# Fitting a Minibinder to a Fungal NAD(P)-Binding Domain

A tryptophan, the largest of the standard amino acids, sits in a loop of an NAD(P)-binding domain-containing protein from Mycosphaerellales. That loop and a nearby helix rich in leucines and aromatics form much of the site for a 76-residue helical minibinder. All structures and outcomes described here are a model's unverified predictions, not measurements.

Target sequence: MSTSPKTIAFFGATGDCAGHCLAYTLQAGYTCIALARTPSKLTQAMKAKGVPASTLDSNLTVIQGDAKDPVAVKKTLTAPSGGMVSHIVSGVGSNPKLQWSILYPVTLHDPTICQDVGSTILTAAAALARETSTPPEQRPYFLNMSTTGIPAKGCPRDVPLLFHALYVYGLHVPHVDKKVLQEALAAHMQLPEKERGLRGFTNVKASLLMDGEGKGLEAVREGPEEKPAVGYTIQRKDVGKWMFERGLQEEMKGEYLNKSVTITY

Starting binder: NREAFMELALRVLREYGFTEEEVEAASAMFEYLIAAADSDDDDDDDDDDDDDENEEMLDIAMIRMALILLTAKLNQ

Folding the sequences together gives this model.
């Protein structure tokens, strides 16, 4: 009855934040299940991040499908043992595009991708928990990749003041989608226990993402929404590393259960 | 051209007293706008259906972004 090895489900791992997290998780020896529309693109991305082919073969299962397809999502949430995965990492998002607007020049190709995929995951997790009679403490913990710039009501600004107007100008549409997902996760944890698919969640709110080799976790500041870490940028590799070490390995020592954490340099 | 515009914009920001950290963040936002201009929903055949409309939208968005930042700095 010892603790079994963890199985981690990944959504949006072709993106570099969740992709770096997946690469770290695989190389640490964890069993991972990732949903991808094009499995070969995902495995090539993992090789480019330095994951050996033997590690991919032994530790990674790729479910081919769309993250809005409930059948594919349910397969992704099912551990090899037939029970539920222990954690969910979601880095789902949509590519930006321009639109004619004085106030909001940036939109997304799929403006509701986060909320639609989030709804599919939550519905599938709840159904799977009932079908497998998974005890509440064995249901997955959801790590949601989110963003600064959408503070909860009553919480202070979590972006630098100088850039506040710019966040409204350039990021309004993407922020609306992520906010709806965050509200759905909170609402899910208010359901009766029998109706839940999760044991908890955390929204990981990263500042402006940049590429790079990482500055190391000692450069990453973190804070709760009530006293956020305010900064300008963070590199995608360090977001992935933070989500692996602080998120998956430590579960933030319980500090952010059903809450959000801001991370930045 | 895009590169020349960005280099000029970042230099102007520095002349108006933006710190290197602020300039780095501004460049990340310029790059996000550029990615939005180059993005295409059809990921199979990316191609030359770029149009002058996207370039015009990008130029306008980048100029307005620079103006928003300068206005915010001057009002501090």
């Amino acid at each position: 009855m010892s603790t079994s090895p963890k199985t981690i489900a990944f959504f949006g791992a072709t993106g570099d934040c969740a992709g770096h997290c997946l690469a770290y998780t695989l190389q640490a020896g964890y069993t991972c299940i990732a949903l991808a529309r094009t499995p070969s693109k995902l495995t090539q991305a993992m090789k480019a991040k330095g994951v050996p082919a033997s590690t991919l073969d032994s530790n990674l299962t790729v479910i081919q499908g769309d993250a809005k397809d409930p059948v594919a999502v349910k397969k992704t949430l099912t551990a090899p043992s037939g029970g539920m995965v222990s954690h969910i990492v979601s880095g789902v998002g949509s590519n930006p595009k321009l639109q004619w607007s004085i106030l909001y020049p940036v939109t997304l190709h799929d403006p509701t991708i986060c909320q639609d995929v989030g709804s599919t995951i939550l519905t599938a997790a709840a159904a799977l928990a009932r079908e497998t009679s998974t005890p509440p403490e064995q249901r997955p913990y959801f790590l949601n990749m989110s963003t600064t710039g959408i503070p909860a009501k009553g919480c202070p600004r979590d972006v630098p003041l100088l850039f506040h107007a710019l966040y409204v100008y350039g990021l309004h549409v993407p922020h609306v989608d992520k906010k709806v997902l965050q509200e759905a996760l909170a609402a899910h944890m208010q359901l009766p226990e029998k109706e839940r698919g999760l044991r908890g969640f955390t929204n990981v709110k990263a500042s402006l993402l940049m590429d790079g080799e990482g500055k190391g976790l000692e450069a990453v500041r973190e804070g709760p929404e009530e006293k956020p870490a305010v900064g300008y940028t963070i590199q995608r590799k360090d977001v992935g590393k933070w989500m692996f070490e602080r998120g998956l390995q430590e579960e933030m020592k319980g500090e952010y259960l059903n809450k959000s954490v801001t991370i930045t340099y | 051209n895009r590169e020349a515009f960005m280099e000029l914009a970042l230099r102007v920001l520095r002349e108006y007293g933006f710190t290197e950290e602020e300039v780095e963040a501004a460049s990340a936002m310029f790059e996000y706008l550029i990615a939005a201009a180059d993005s295409d929903d059809d990921d199979d055949d990316d191609d030359d259906d770029d149009d002058d409309e996207n370039e015009e939208m990008l130029d306008i968005a980048m100029i307005r972004m620079a103006l928003i930042l300068l206005t915010a700095k001057l009002n501090q």

The binder's second and third helices face the site, and its third lies against that tryptophan, the target's W100. Each variant makes several replacements in the parent sequence, the best design so far, and is compared with it.

## The middle of the second helix

The first variant combines M6→K and M29→F, and is predicted to be neutral. Binder position 6, in the first helix, makes no lasting contact with either side chain. In the second helix, M29 rests against the target's L166 and L208, and phenylalanine also reaches F163, Y167 and L171. A ring suits these hydrophobic surroundings, but the wider contact brings no clear gain, and the parent stays.

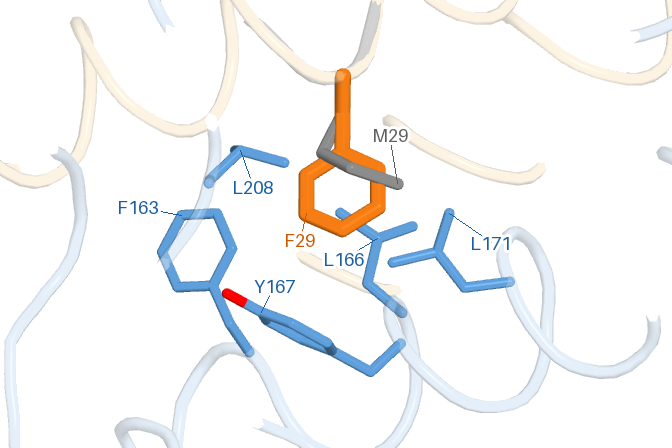
M29→F beside the target's F163, L166, Y167, L171 and L208, with the old side chain gray, the new one orange and target residues blue. Here and below, any dashes link polar atoms that lie close in one sampled model; a bond that most other predictions lack is treated as absent in the text.

With M29→L, L33→F and A37→Y, predicted affinity falls sharply. The model cannot place this binder reliably, so only the old contacts offer clues. Along the second helix, L33 grazes the target's L98 and V106, and A37 sits against L98. Two new rings may crowd that spot, or branched leucine may fit position 29 poorly.

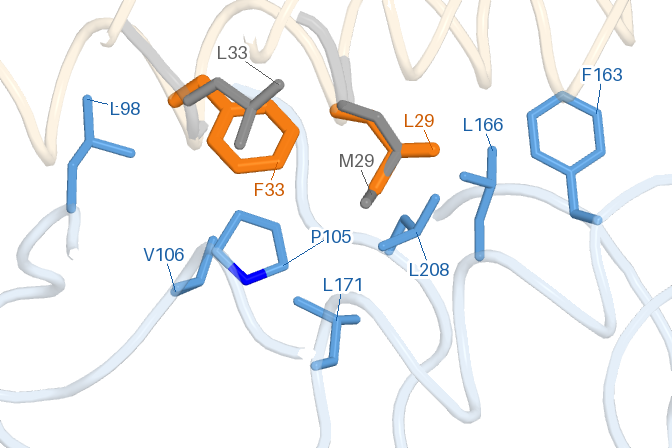
M29→L and L33→F, with target residues including L98, V106, L166 and L208.

The combination A25→L, D40→L and E53→P is computed to be strongly unfavorable, and its placement is also uncertain. In the parent's second helix, A25 nestles against the target's F163 and Y232, where leucine may lack room, while D40 only brushes H109. In the third, E53 hydrogen-bonds to the target's W100. Proline cannot make that side-chain bond and may disturb the helix.

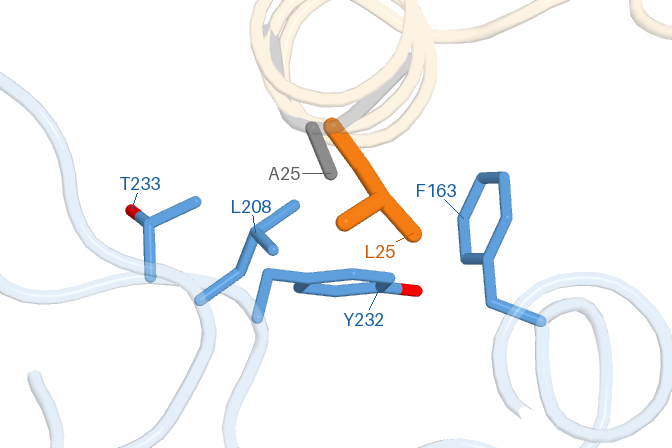
A25→L near the target's F163, L208, Y232 and T233.

## Polar contacts and the aromatic rim

A variant carrying E24→R, E53→I, R64→Q and A72→T is less likely to bind, by the model. Binder position 24, in the second helix, loses contact with the target's M210. In the third helix, I53 still touches the target's W100 but cannot hydrogen-bond to it. Q64 keeps arginine's bond to the target's I102 backbone, yet the shorter side chain no longer lies against I102 and Y169. These losses plausibly outweigh the firmer contact of T72 with the target's L162.

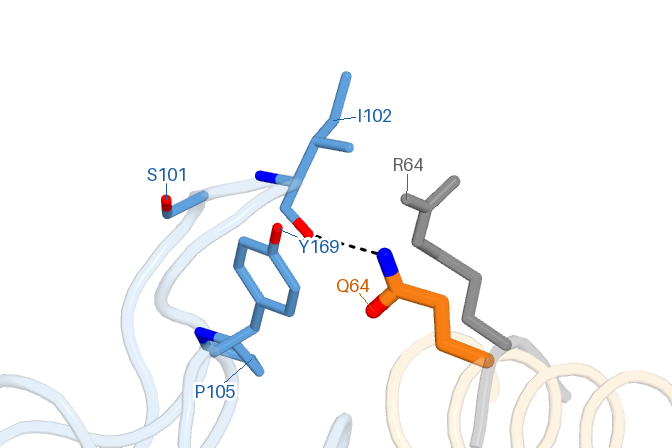
R64→Q with the target's S101, I102, P105 and Y169.

Pairing F18→M with E22→F is predicted to be deleterious. No dependable arrangement emerges. The parent's F18, in a loop, and E22, in the second helix, both touch the target's L162, and E22 also contacts and hydrogen-bonds to Y232. Phenylalanine at 22 cannot supply that bond, though losing the ring at 18 could also matter.

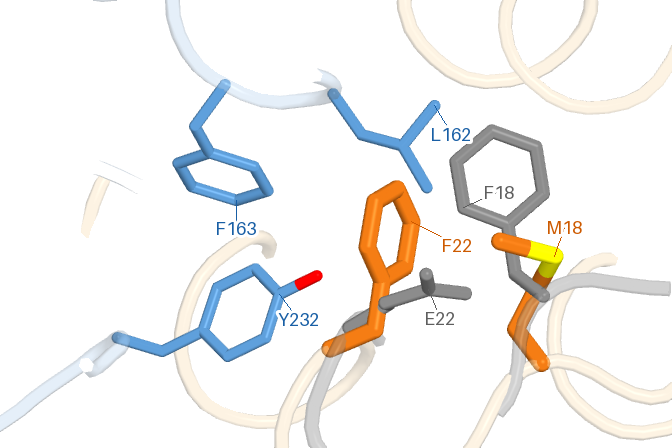
E22→F and F18→M beside the target's L162, F163 and Y232.

Next come E22→I, Y32→M and E56→D, and predicted affinity falls steeply. The model finds no convincing fit. Isoleucine again removes the binder's polar group at 22. Methionine replaces a broad second-helix ring that meets the target's P96, V106 and L171, and aspartate shortens a third-helix side chain resting on W100. Any of these could contribute.

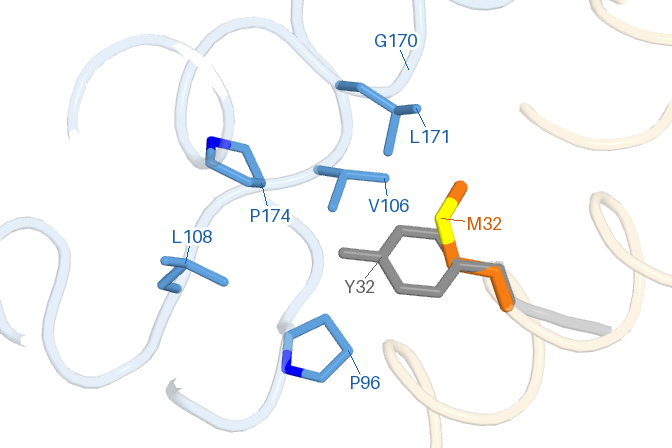
Y32→M among target residues including P96, V106 and L171.

## The hydrophobic helix and the target loop

E56→D together with L69→F is computed to be unfavorable. The shorter D56 scarcely reaches the target's W100. In the binder's third helix, F69 keeps leucine's contacts with the target's F163 and L166 and adds L162. However, the binder's I68 loses the target's A165, and its K73 loses L162, so the larger ring may be displacing its neighbors.

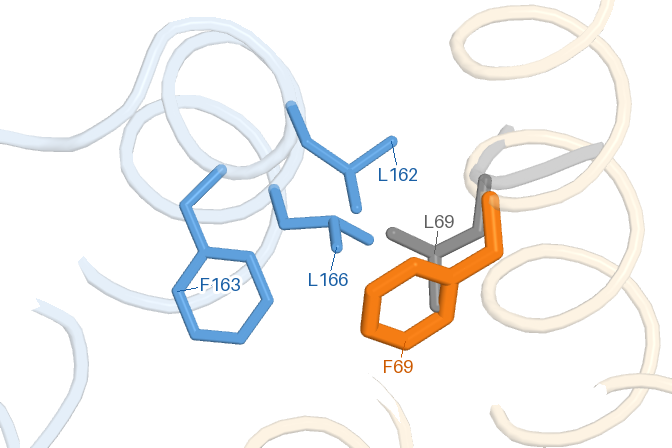
L69→F against the target's L162, F163 and L166.

When M29→F is paired with A35→Y, predicted affinity rises. F29 keeps methionine's contacts with the target's L166 and L208 and adds L171. Farther along the second helix, A35 only grazes the target's P96, whereas tyrosine lies against N95 and P96 and hydrogen-bonds to N95. A ring with a polar tip suits that mixed surface. The neutral first variant points toward Y35 as the source of the gain, although neither replacement is tested alone. Both enter the parent sequence.

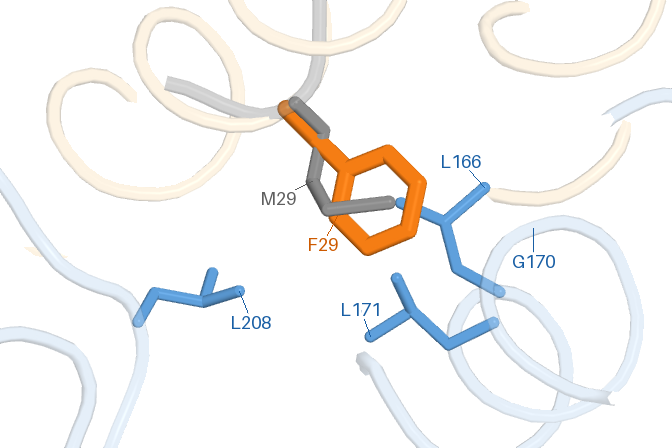
M29→F with the target's L166, G170, L171 and L208.

## The ends of the second helix

E21→P with D40→N leaves predicted affinity about the same. Near the start of the helix, where proline is often tolerated, the binder's P21 keeps contact with the target's Y232. At the far end, position 40 trades a backbone hydrogen bond to the target's N95 for contacts with K97 and L98 and a bond to the L98 backbone. The exchange appears even, and the parent is unchanged.

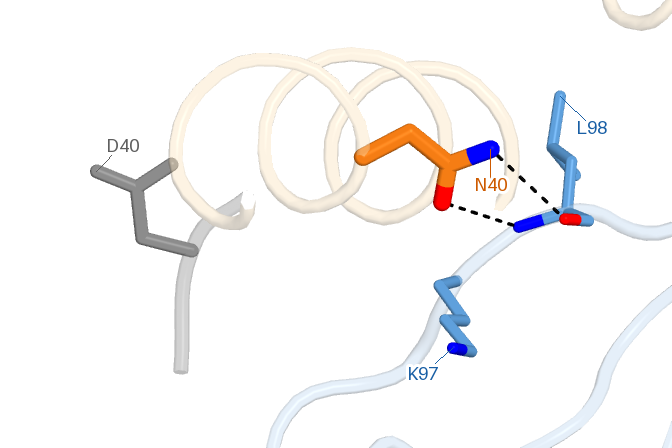
D40→N beside the target's K97 and L98, with the old binder overlaid on the new pose.

The set E22→D, E24→D, D41→E and I68→M is predicted to be strongly deleterious. Its position on the target is unresolved. In the parent, E22 touches the target's L162, F163 and Y232, and E24 touches M210. Aspartate keeps their charge but has less reach and favors helices less. The binder's D41 only skims N95 and H109, while its third-helix I68 meets the target's A165, L166 and Y169, where flexible methionine may sit less snugly.

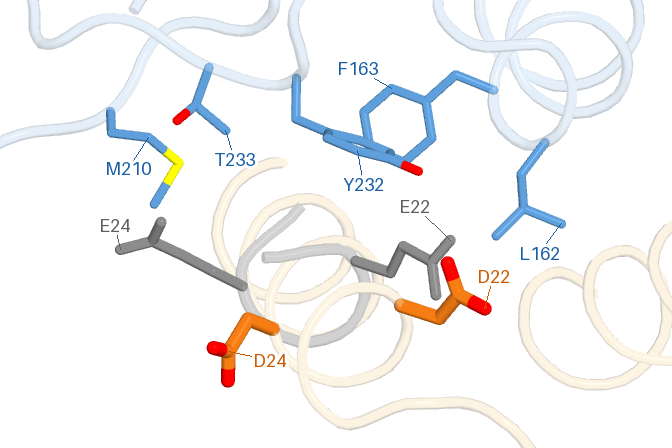
E22→D and E24→D near the target's L162, F163, M210, Y232 and T233.

With Y32→M, D42→L and L69→F, the binder is far less likely to bind, by the model. Again there is no trustworthy complex to inspect. The variant gives up the binder's ring beside the target's P96, V106 and L171, and enlarges the leucine facing F163 and L166. It also replaces a loop aspartate that hydrogen-bonds to the target's N95 with a nonpolar side chain. Y32→M and L69→F both appear in earlier losses, but never alone.

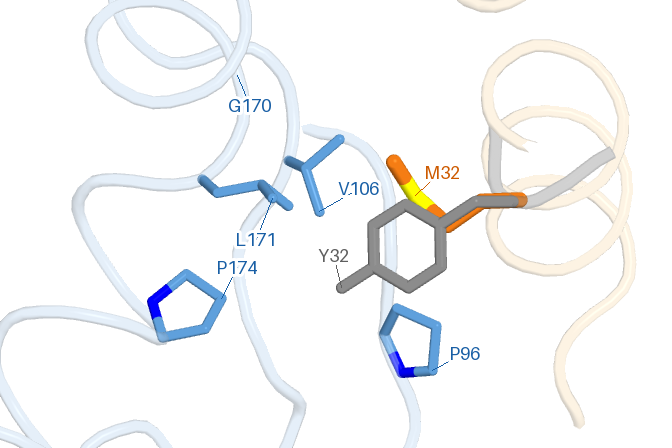
Y32→M with the target's P96, V106, G170, L171 and P174.

## Around the tryptophan loop

Combining E21→P, L33→V, E56→L and A61→V is computed to be favorable. The binder's P21 retains the target's Y232, and V33, like leucine, lightly touches L98 and V106. In the third helix, L56 offers the target's W100 a nonpolar partner in place of a charged one, and V61 settles against P105, which alanine hardly reaches. Elsewhere, the binder's E24 gains a hydrogen bond to the target's T233, and its M65 gains contact with Y169. Better hydrophobic fit is a plausible shared explanation, and all four replacements are carried forward.

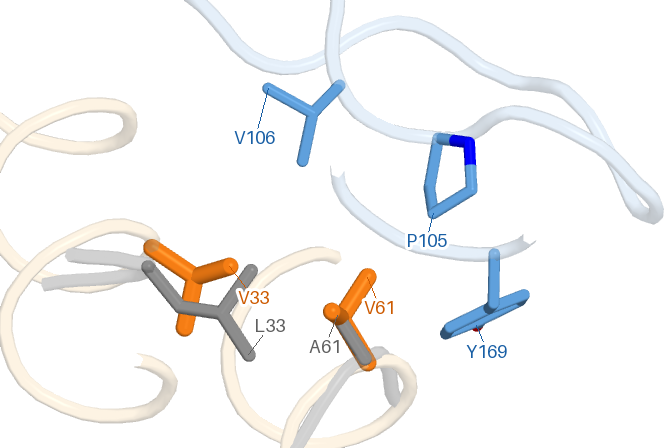
A61→V and L33→V near the target's P105, V106 and Y169.

Predicted affinity falls a long way with E53→D, M57→I, I60→L and L69→A, all in the third helix. The model cannot settle on a binding geometry. The parent's E53 and I60 only brush the target's W100, but M57 spans L98, Q99 and W100, which shorter, branched isoleucine may not manage. Alanine at 69 also removes most of the side chain facing the target's F163 and L166.

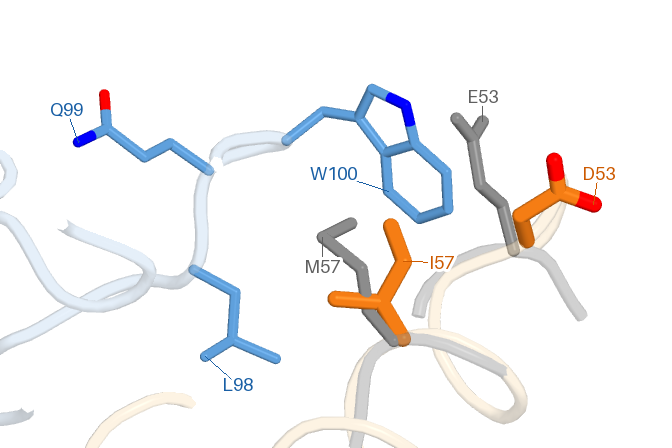
M57→I and E53→D beside the target's L98, Q99 and W100.

The trio D40→N, L58→A and D59→Y is predicted to be beneficial. In this parent, D40 just grazes the target's N95 and H109, whereas asparagine contacts K97 and bonds to the L98 backbone. Its amide can donate a hydrogen bond, which charged aspartate cannot. In the binder's third helix, position 58 stays in faint contact with the target's L98, and 59 still has no lasting partner. The binder's V33 closes on L98, while its A37 loses L98 and its S39 loses a bond to the target's P96 backbone. Since D40→N also appears in a neutral variant, the contacts do not fully explain the gain. All three are kept.

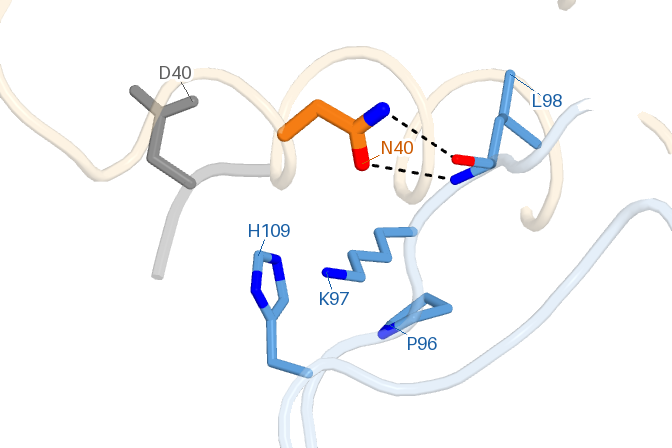
D40→N with the target's P96, K97, L98 and H109.

## What the site asks of a binder

That variant is the best overall, with a confidently modelled interface, and is predicted to be far more likely to bind than the starting design.

Final binder: NREAFMELALRVLREYGFTEPEVEAASAFFEYVIYAADSNDDDDDDDDDDDDENELMAYIVMIRMALILLTAKLNQ

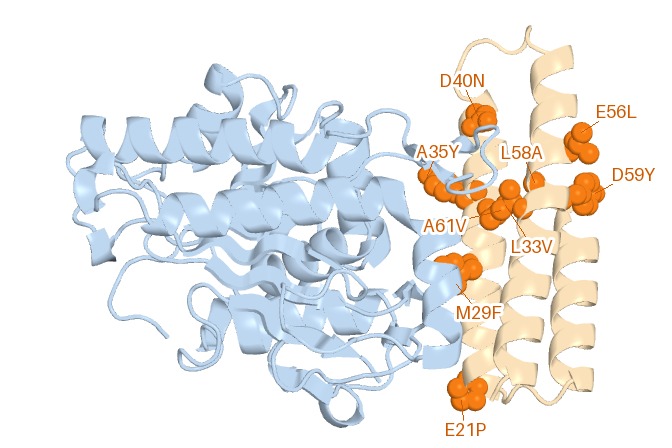
The whole final complex, with the target pale blue, the binder pale orange and side chains that differ from the start as orange spheres.

The predictions favor a hydrophobic center, with the binder's F29, Y32, M65, I68 and L69 covering the target helix from F163 to L171, and a small A25 against F163 and Y232. Along the target loop, they favor nonpolar L56, M57 and V61 in the binder, facing L98, W100 and P105.

At the edges, they favor binder side chains with reach and a polar tip: E22 at the target's Y232, E24 at T233, Y35 at N95, N40 at the L98 backbone, E53 at W100 and R64 at Y169.

Because replacements come in groups, the cautions are tentative. The predictions disfavor variants that replace the binder's E22, E24 or E53, remove the ring at 32, shorten position 56 to aspartate, add bulk at 25 or at 33 and 37, or exchange L69 for something much larger or smaller.